Researcher: The nanobody covers a mostly helical patch of a transglycosylase SLT domain protein from Alphaproteobacteria, where tyrosines and aliphatic side chains lie among a few charges.

The target sequence is MPAALIHKVIQRESGYNPAARNGPYYGLMQILPGTAHTMGYSGPARGLLDAGTNLTYGVKYLRGAWLLSHGNYDTAIMWYAKGYYYEARRRGMLDQVGMR

The starting nanobody is QVQLVESGGGSVQAGGSLRLSCAASGSTDNANYMGWFRQAPGKEREGVAALYFNDGSTYYANSVKGRFTVSLDNAKNTVYLQMNSLKPEDTALYYCAARVFHFDSSGRLVSEDYWGQGTQVTVSA

In silico complex, binder last:
Amino acid sequence: MPAALIHKVIQRESGYNPAARNGPYYGLMQILPGTAHTMGYSGPARGLLDAGTNLTYGVKYLRGAWLLSHGNYDTAIMWYAKGYYYEARRRGMLDQVGMR
Amino acid sequence: QVQLVESGGGSVQAGGSLRLSCAASGSTDNANYMGWFRQAPGKEREGVAALYFNDGSTYYANSVKGRFTVSLDNAKNTVYLQMNSLKPEDTALYYCAARVFHFDSSGRLVSEDYWGQGTQVTVSA
């Protein structure tokens, strides 16, 4: 997964502000607490305002979007933003994107 | 464009149940969430329940937790709100809402919120 994609997502989601909040979304990569938990996070939602923590689980989620996009940046950004749980399920790829 | 049409509202006695439906038409392929809001006379619109497509998780307002359930039809074009143990305080106009993403003419990813016209729920004591 290209580092440039990670930077584009961080810029779009928070403008590199680790304290960003929008509705239920937290931090640098604007991740839902439920999504972070699915990616392996076990702490409280407020812990996702820590830049390192947010990045760890946000990048795991973005990797799933990248896999579903077949190498297209705009497609990966769209999957990250809108969410891909139901599409991954439809493709039979929940294990591959880490959503078991 | 996306159109949302609610149905299933009505009058019911306290303790009763209702099931709201929200049928979506148009392009919902890029929807991020679908959910329910309500507005009682003289109050601000409040979020009631939502289903997020990020991870399939659901969120509920504290006032309805344990009594209301949001669900999605397998075809992904209809969202439901099952309302049990209804109270007079649940009386409101209930709106379906969806957030849909698209790329604008400059190539930026942006979202728009779509709202239904609302369906009235009235719970008598």
């Amino acid at each position: 997964m290209p580092a440039a994609l990670i930077h584009k997502v961080i810029q779009r989601e928070s403008g590199y502000n680790p304290a960003a909040r929008n509705g239920p979304y937290y931090g640098l990569m604007q991740i839902l607490p439920g999504t972070a938990h699915t990616m392996g996070y076990s702490g409280p939602a407020r812990g996702l305002l820590d830049a390192g923590t947010n990045l760890t689980y946000g990048v795991k989620y973005l990797r799933g979007a990248w896999l579903l996009s077949h190498g297209n940046y705009d497609t990966a950004i769209m999957w990250y933003a809108k969410g891909y749980y139901y599409e991954a399920r439809r493709r039979g790829m929940l294990d591959q994107v880490g959503m078991r | 464009q996306v159109q949302l049409v609610e149905s299933g509202g009505g009058s019911v006695q306290a303790g009763g149940s209702l099931r709201l439906s929200c049928a979506a038409s148009g392009s919902t392929d890029n929807a991020n969430y679908m959910g329910w809001f309500r507005q009682a006379p003289g109050k601000e619109r409040e979020g009631v329940a939502a289903l997020y497509f990020n991870d399939g998780s659901t969120y509920y307002a504290n006032s309805v937790k344990g009594r209301f359930t949001v669900s999605l039809d397998n075809a992904k074009n209809t969202v439901y709100l099952q309302m049990n143990s209804l109270k007079p305080e649940d009386t409101a106009l209930y709106y379906c809402a969806a957030r849909v993403f698209h790329f604008d003419s400059s190539g930026r990813l942006v979202s728009e919120d779509y709202w239904g016209q609302g369906t009235q729920v009235t719970v008598s004591a």

Modeller: Structures and outcomes here are all computed rather than measured, with binding inferred from how good each predicted interface looks. Numbering runs sequentially along each chain, without an antibody scheme.

Researcher: The binder's F53, in CDR2, rests on target Y86 and makes backbone hydrogen bonds with Y84 and Y85. What does F53L do?

Modeller: Predicted binding is much weaker, and the mutant has no reliable placement. Leucine may be a poor substitute for a flat ring against that tyrosine.

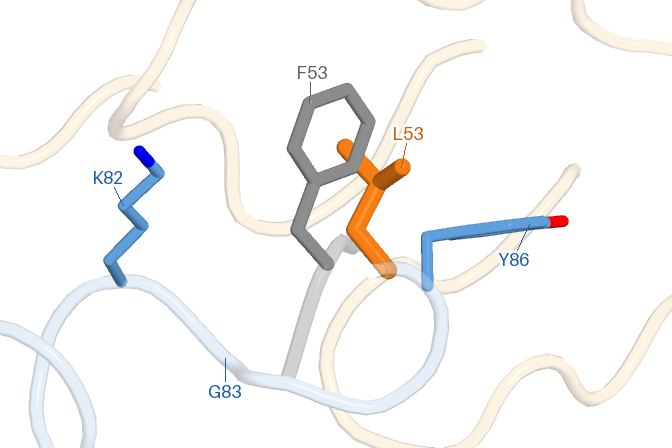
F53L beside target K82, G83 and Y86, with the old side chain gray, the new one orange and target residues blue. The close-ups each come from a single predicted structure, whose polar contacts are dashed; the text counts only contacts that most of the models share.

Researcher: L109 in CDR3 nestles against target R12, I77 and M78. What about L109P?

Modeller: Computed binding goes down sharply, leaving the docking uncertain. Proline probably shrinks the hydrophobic contact and constrains the loop.

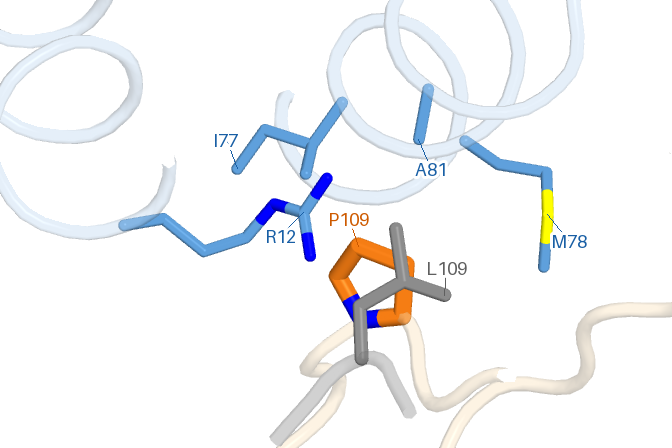
L109P overlaid on the parent pose, near target R12, I77, M78 and A81.

Researcher: And F103Y, where the CDR3 ring lies against target D74 and M78?

Modeller: It is predicted to diminish binding. Tyrosine keeps both contacts and adds a hydrogen bond to D74's backbone, which may not repay stripping water from its hydroxyl.

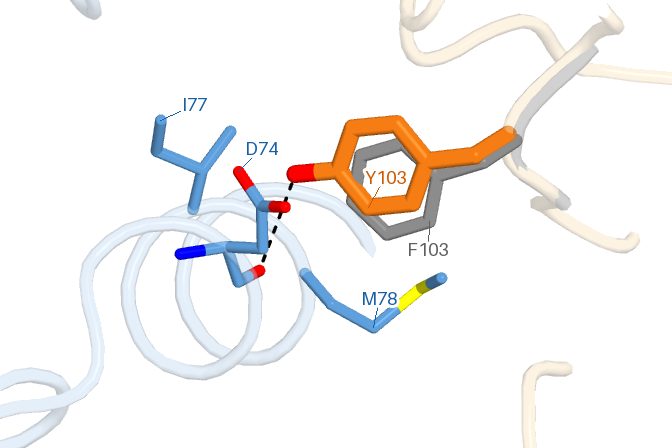
F103Y beside target D74, I77 and M78.

Researcher: F53A+D55F+F101I+L109I revisits two positions. It also replaces D55, hydrogen-bonded to target T35, and F101, which covers target M78, A81 and K82.

Modeller: Predicted binding is weaker. A53 retains the backbone bonds and I109 gains one to target R12, but F55 cannot hydrogen-bond to T35 and I101 misses M78. Those losses may contribute, though no edit is isolated.

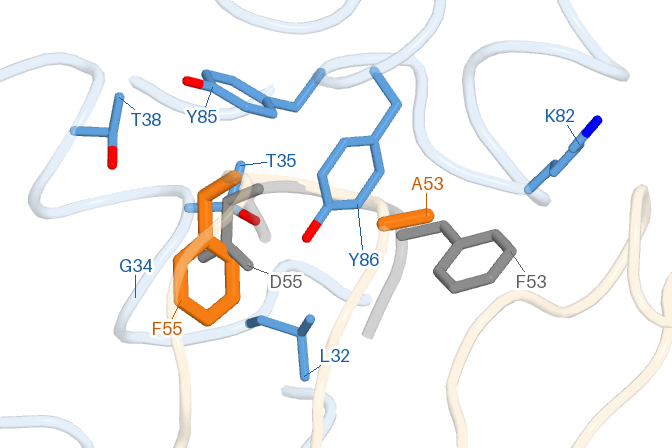
F53A and D55F near target L32, T35, Y85 and Y86.

Researcher: How about L51F+Y52F+S57D+Y59K in CDR2? L51 meets target Y86, and Y52 meets target P24, Y25 and L32. S57 grazes L32, while Y59 has no lasting contact.

Modeller: The set is predicted to be very harmful. No dependable complex emerges, so the cause is unclear.

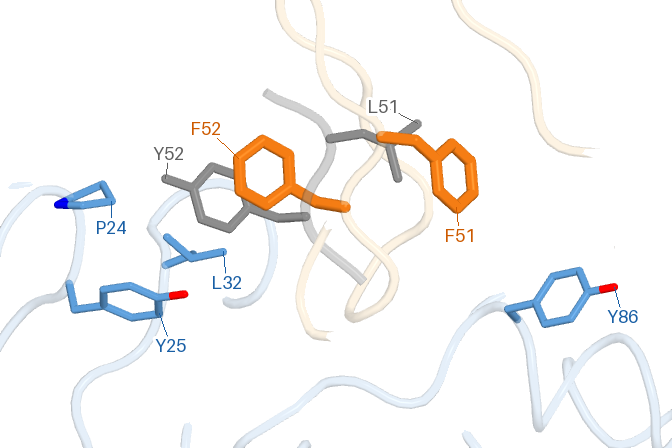
Y52F and L51F beside target P24, Y25, L32 and Y86.

Researcher: What if Y52A alone takes that ring away from target P24, Y25 and L32?

Modeller: Computed binding falls steeply, with no settled pose. Alanine is probably too short to cover this hydrophobic loop surface.

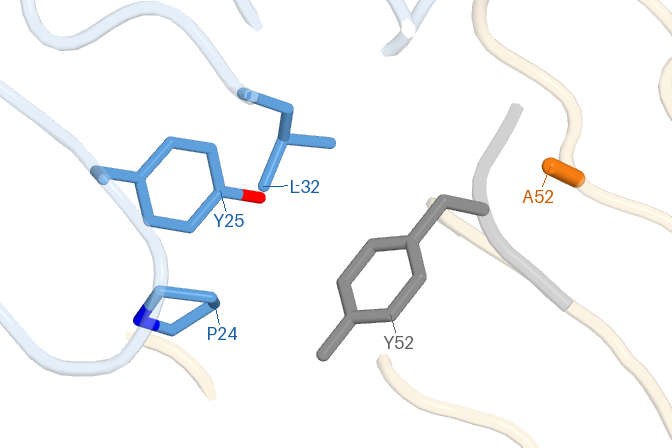
Y52A beside target P24, Y25 and L32.

Researcher: Consider N32D+N54S+E112K+D113T. Both asparagines hydrogen-bond to target Y25, and N32 also to the backbone of target A81 and K82. The CDR3 acids lack steady contacts.

Modeller: It is predicted to be strongly deleterious, and the binder's position is unresolved. Aspartate might repel backbone carbonyls, but the other edits could matter too.

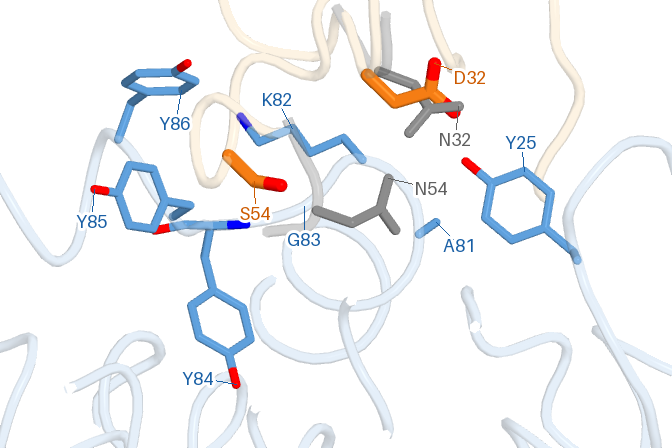
N54S and N32D overlaid on the parent pose, near target Y25, A81, K82 and G83.

Researcher: A31D+N32W+D55M+G56L replaces the hydrogen-bonding N32 and D55, along with A31, which brushes target K82, and G56, which skims target Y85 and Y86. What follows?

Modeller: Predicted binding is far weaker, without a trustworthy arrangement. Added bulk and lost polar groups are plausible causes.

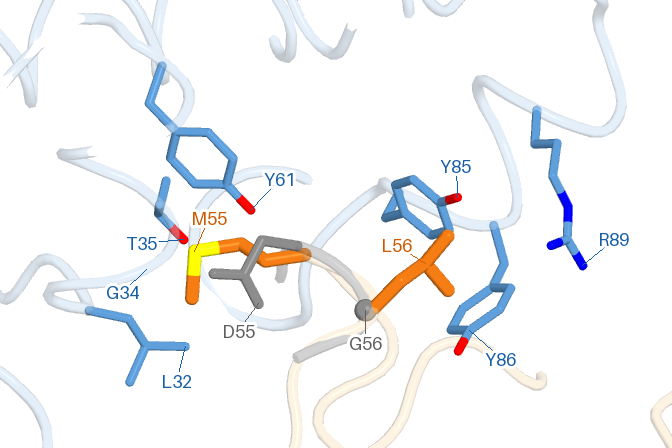
D55M and G56L overlaid on the parent pose, near target T35, Y85 and Y86.

Researcher: How does F103M fare, replacing the ring on target D74 and M78?

Modeller: It is predicted to diminish binding greatly. Methionine touches only D74, and the binder's F101 also loses M78, suggesting that the ring supports neighbouring packing.

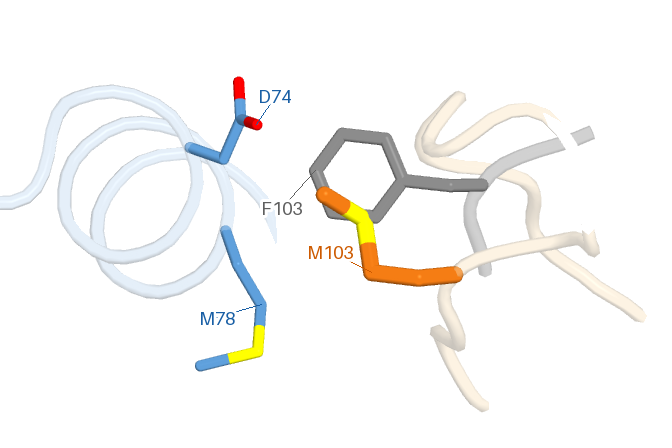
F103M beside target D74 and M78.

Researcher: R99 in CDR3 has no persistent target contact. What about R99M?

Modeller: Computed binding drops markedly, and the mutant cannot be placed with confidence. Target contacts don't explain this; arginine may help shape the binder's loops.

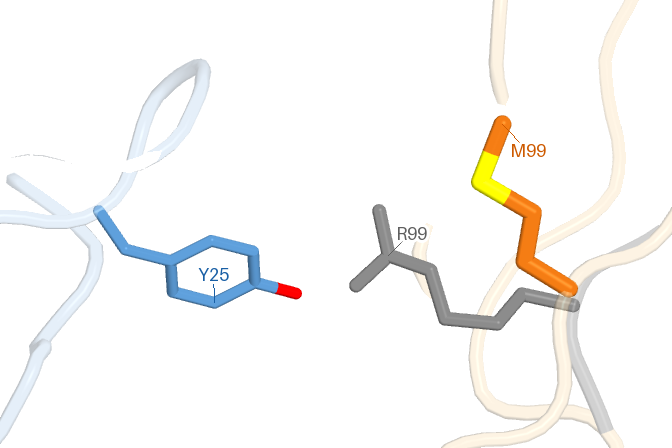
R99M overlaid on the parent pose, near target Y25.

Researcher: And E112K alone, at another CDR3 position without steady contact?

Modeller: It is predicted to be neutral and is not kept. Lysine also stays clear of the target, so this charge reversal alone is unlikely to explain the earlier combined mutant.

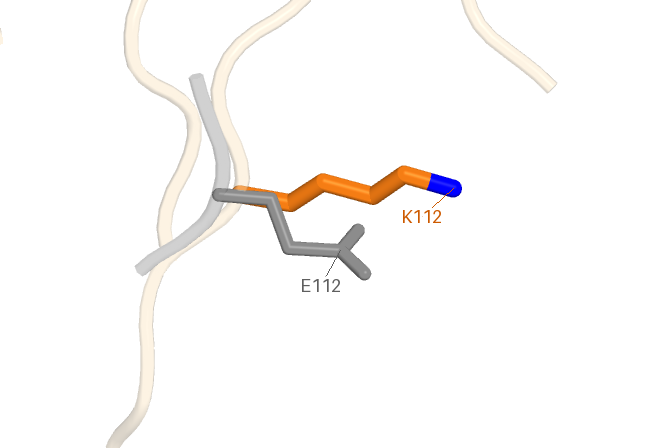
E112K, with no target residue close enough to draw.

Researcher: Y52F+S57L+H102F+L109M changes the packing residues Y52 and L109, plus S57 and H102, which lightly touch target L32 and M78 respectively. How does it compare?

Modeller: Computed binding goes down. F52 keeps its partners, L57 reaches target G34 and M109 adds target A81. However, the binder's N30 loses M78 and its hydrogen bond to K82, and F103 loses D74. Those indirect losses may outweigh the gains.

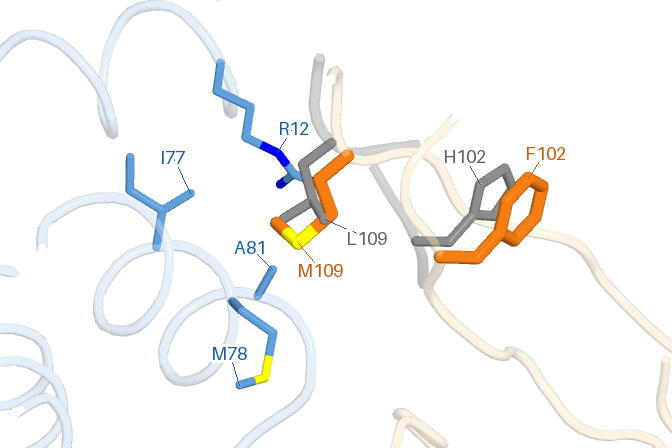
L109M and H102F near target R12, I77, M78 and A81.

Researcher: Take N30Q+L51V+F53L+F101Y. N30 and F101 both contact target M78 and K82, while L51 and F53 share target Y86.

Modeller: These edits are predicted to be highly harmful. V51 and L53 still reach Y86, but Q30 and Y101 both miss M78, and Q30 lacks the K82 hydrogen bond. Given its effect alone, F53L may contribute.

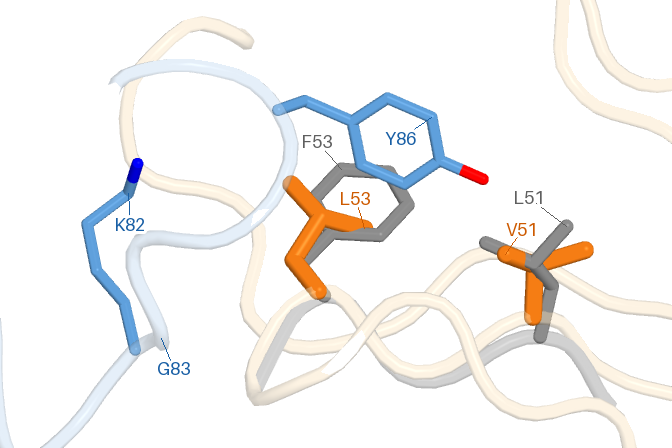
F53L and L51V near target K82, G83 and Y86.

Researcher: What about A31I in CDR1, where alanine just brushes target K82?

Modeller: It is predicted to boost binding and joins the parent sequence. Isoleucine also only brushes K82, so the contacts don't explain the gain. It might steady CDR1.

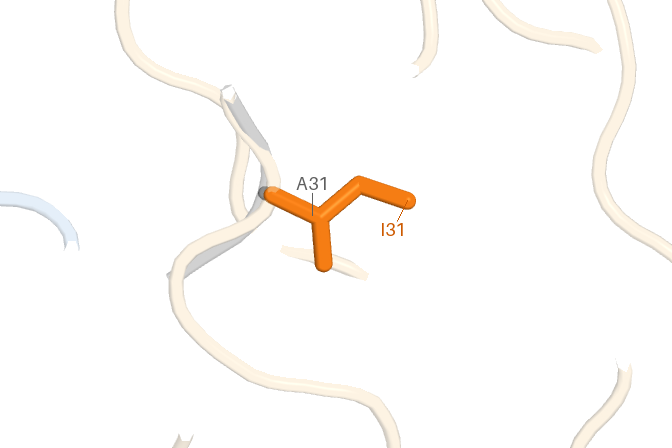
A31I, with no target residue near enough to draw.

Researcher: On that parent sequence, N32D+Y52R+F53L+H102N alters N32's hydrogen-bonding amide, the rings on target L32 and Y86, and the histidine grazing target M78. What happens?

Modeller: Predicted binding is much weaker, with no credible docking. Losing both rings is a likely cause, since removing either alone is also predicted to be harmful.

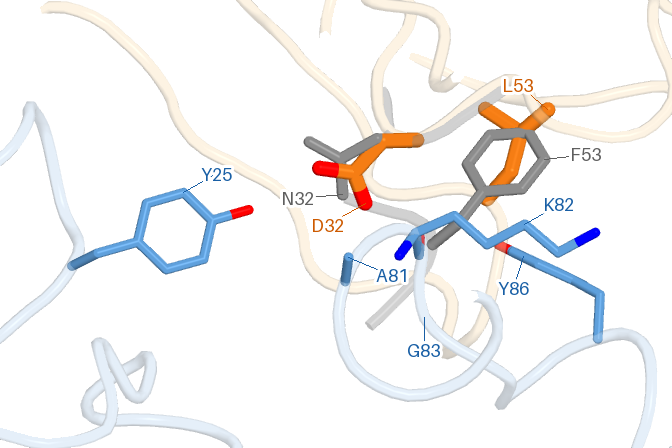
F53L and N32D overlaid on the parent pose, near target Y25, A81, K82 and Y86.

Researcher: And N30S+N32G+F53W+H102L? Both asparagines hydrogen-bond to target K82, F53 lies on target Y86, and H102 skims target M78.

Modeller: The combination is predicted to be beneficial, and this mutant becomes the parent sequence. W53 keeps the backbone bonds and Y86 contact while adding target G83. S30 and G32 merely graze K82, and L102 has no stable contact. The binder's N54 side chain switches its hydrogen bond from target Y25 to Y61. The larger ring may fit better beside smaller CDR1 residues, but no single edit can take the credit.

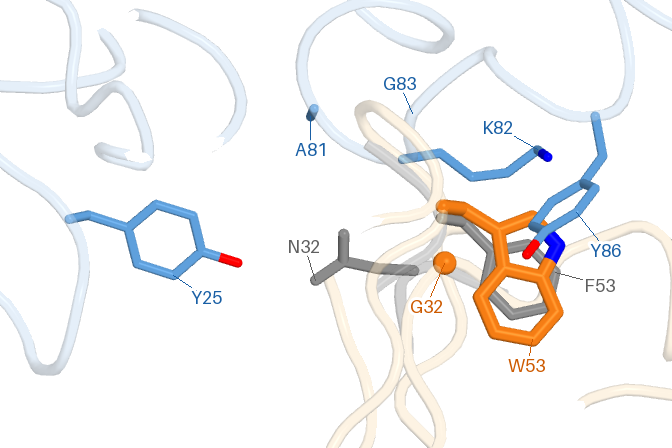
F53W and N32G near target Y25, K82, G83 and Y86.

Researcher: F103 still lies against target D74 and M78. What does F103H do?

Modeller: It is predicted to be deleterious. Histidine holds neither contact, perhaps because its smaller, more polar ring suits the methionine surface poorly.

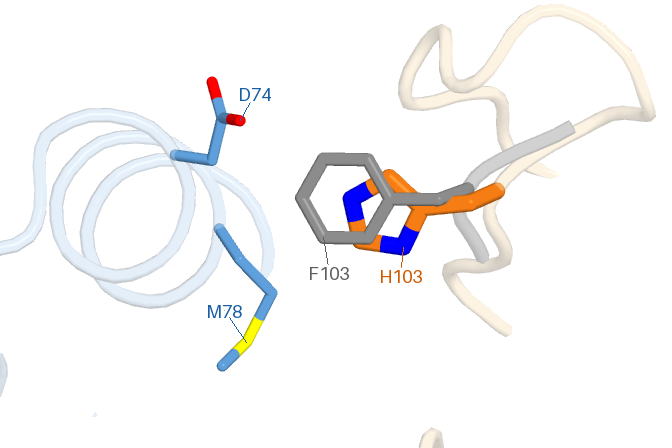
F103H near target D74 and M78.

Researcher: How about S30V+N54M+D55Y+F101W? S30 grazes target K82, N54 hydrogen-bonds to target Y61, D55 now bonds to target T35 and T38, and F101 covers target A81 and K82.

Modeller: Computed binding goes down substantially. M54 and Y55 trade side-chain hydrogen bonds for packing, V30 and W101 add no contacts, and the binder's D29 loses its backbone bond to K82. This stretch of CDR2 may prefer small polar groups.

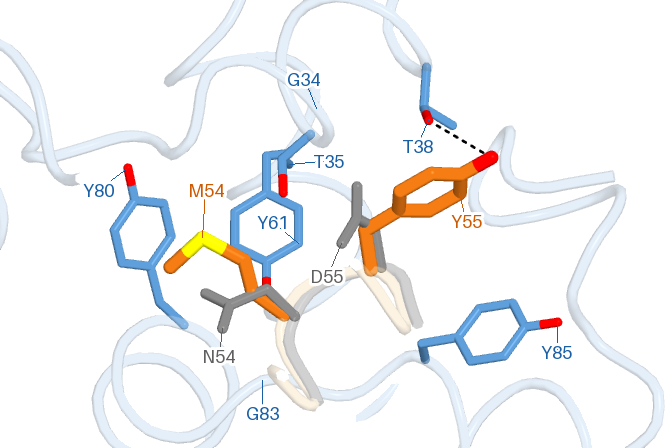
N54M and D55Y near target T35, T38, Y61 and Y85.

Researcher: Which design comes out best overall?

Modeller: The one carrying N30S+A31I+N32G+F53W+H102L, with a confidently modelled interface and much stronger predicted binding than the start.

Its sequence is QVQLVESGGGSVQAGGSLRLSCAASGSTDSIGYMGWFRQAPGKEREGVAALYWNDGSTYYANSVKGRFTVSLDNAKNTVYLQMNSLKPEDTALYYCAARVFLFDSSGRLVSEDYWGQGTQVTVSA

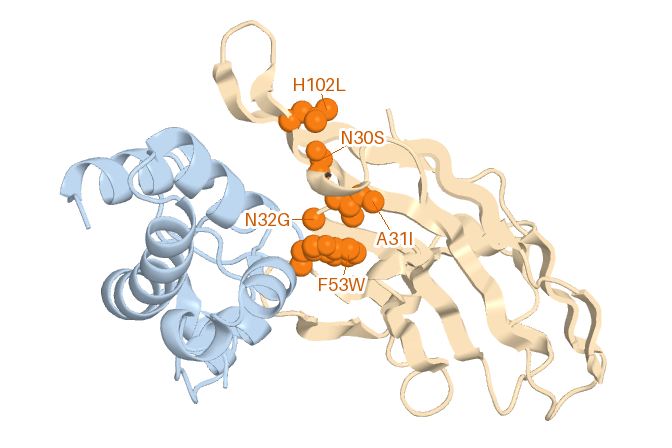
The final complex, with the target pale blue, the binder pale orange and side chains differing from the start as orange spheres.

Researcher: What does this target want from a binder?

Modeller: The predictions favor aromatic rings in CDR2: Y52 over target P24 and L32, and W53 against target G83 and Y86, with its backbone paired to Y84 and Y85. Beside them, they favor small polar N54 and D55, bonding to target Y61, T35 and T38. In CDR3, hydrophobic F101, F103 and L109 cover the target's helical face from D74 to K82, with phenylalanine preferred at 103 over tyrosine, histidine or methionine. The binder's D29 backbone holds target K82, and framework L72 leans on target Y86.

In CDR1, the predictions favor isoleucine at 31 and accept small residues at 30 and 32, at least alongside W53 and L102. They argue against alanine at 52, leucine at 53, proline at 109 and methionine in place of the binder's R99, even though that arginine has no steady hold on the target.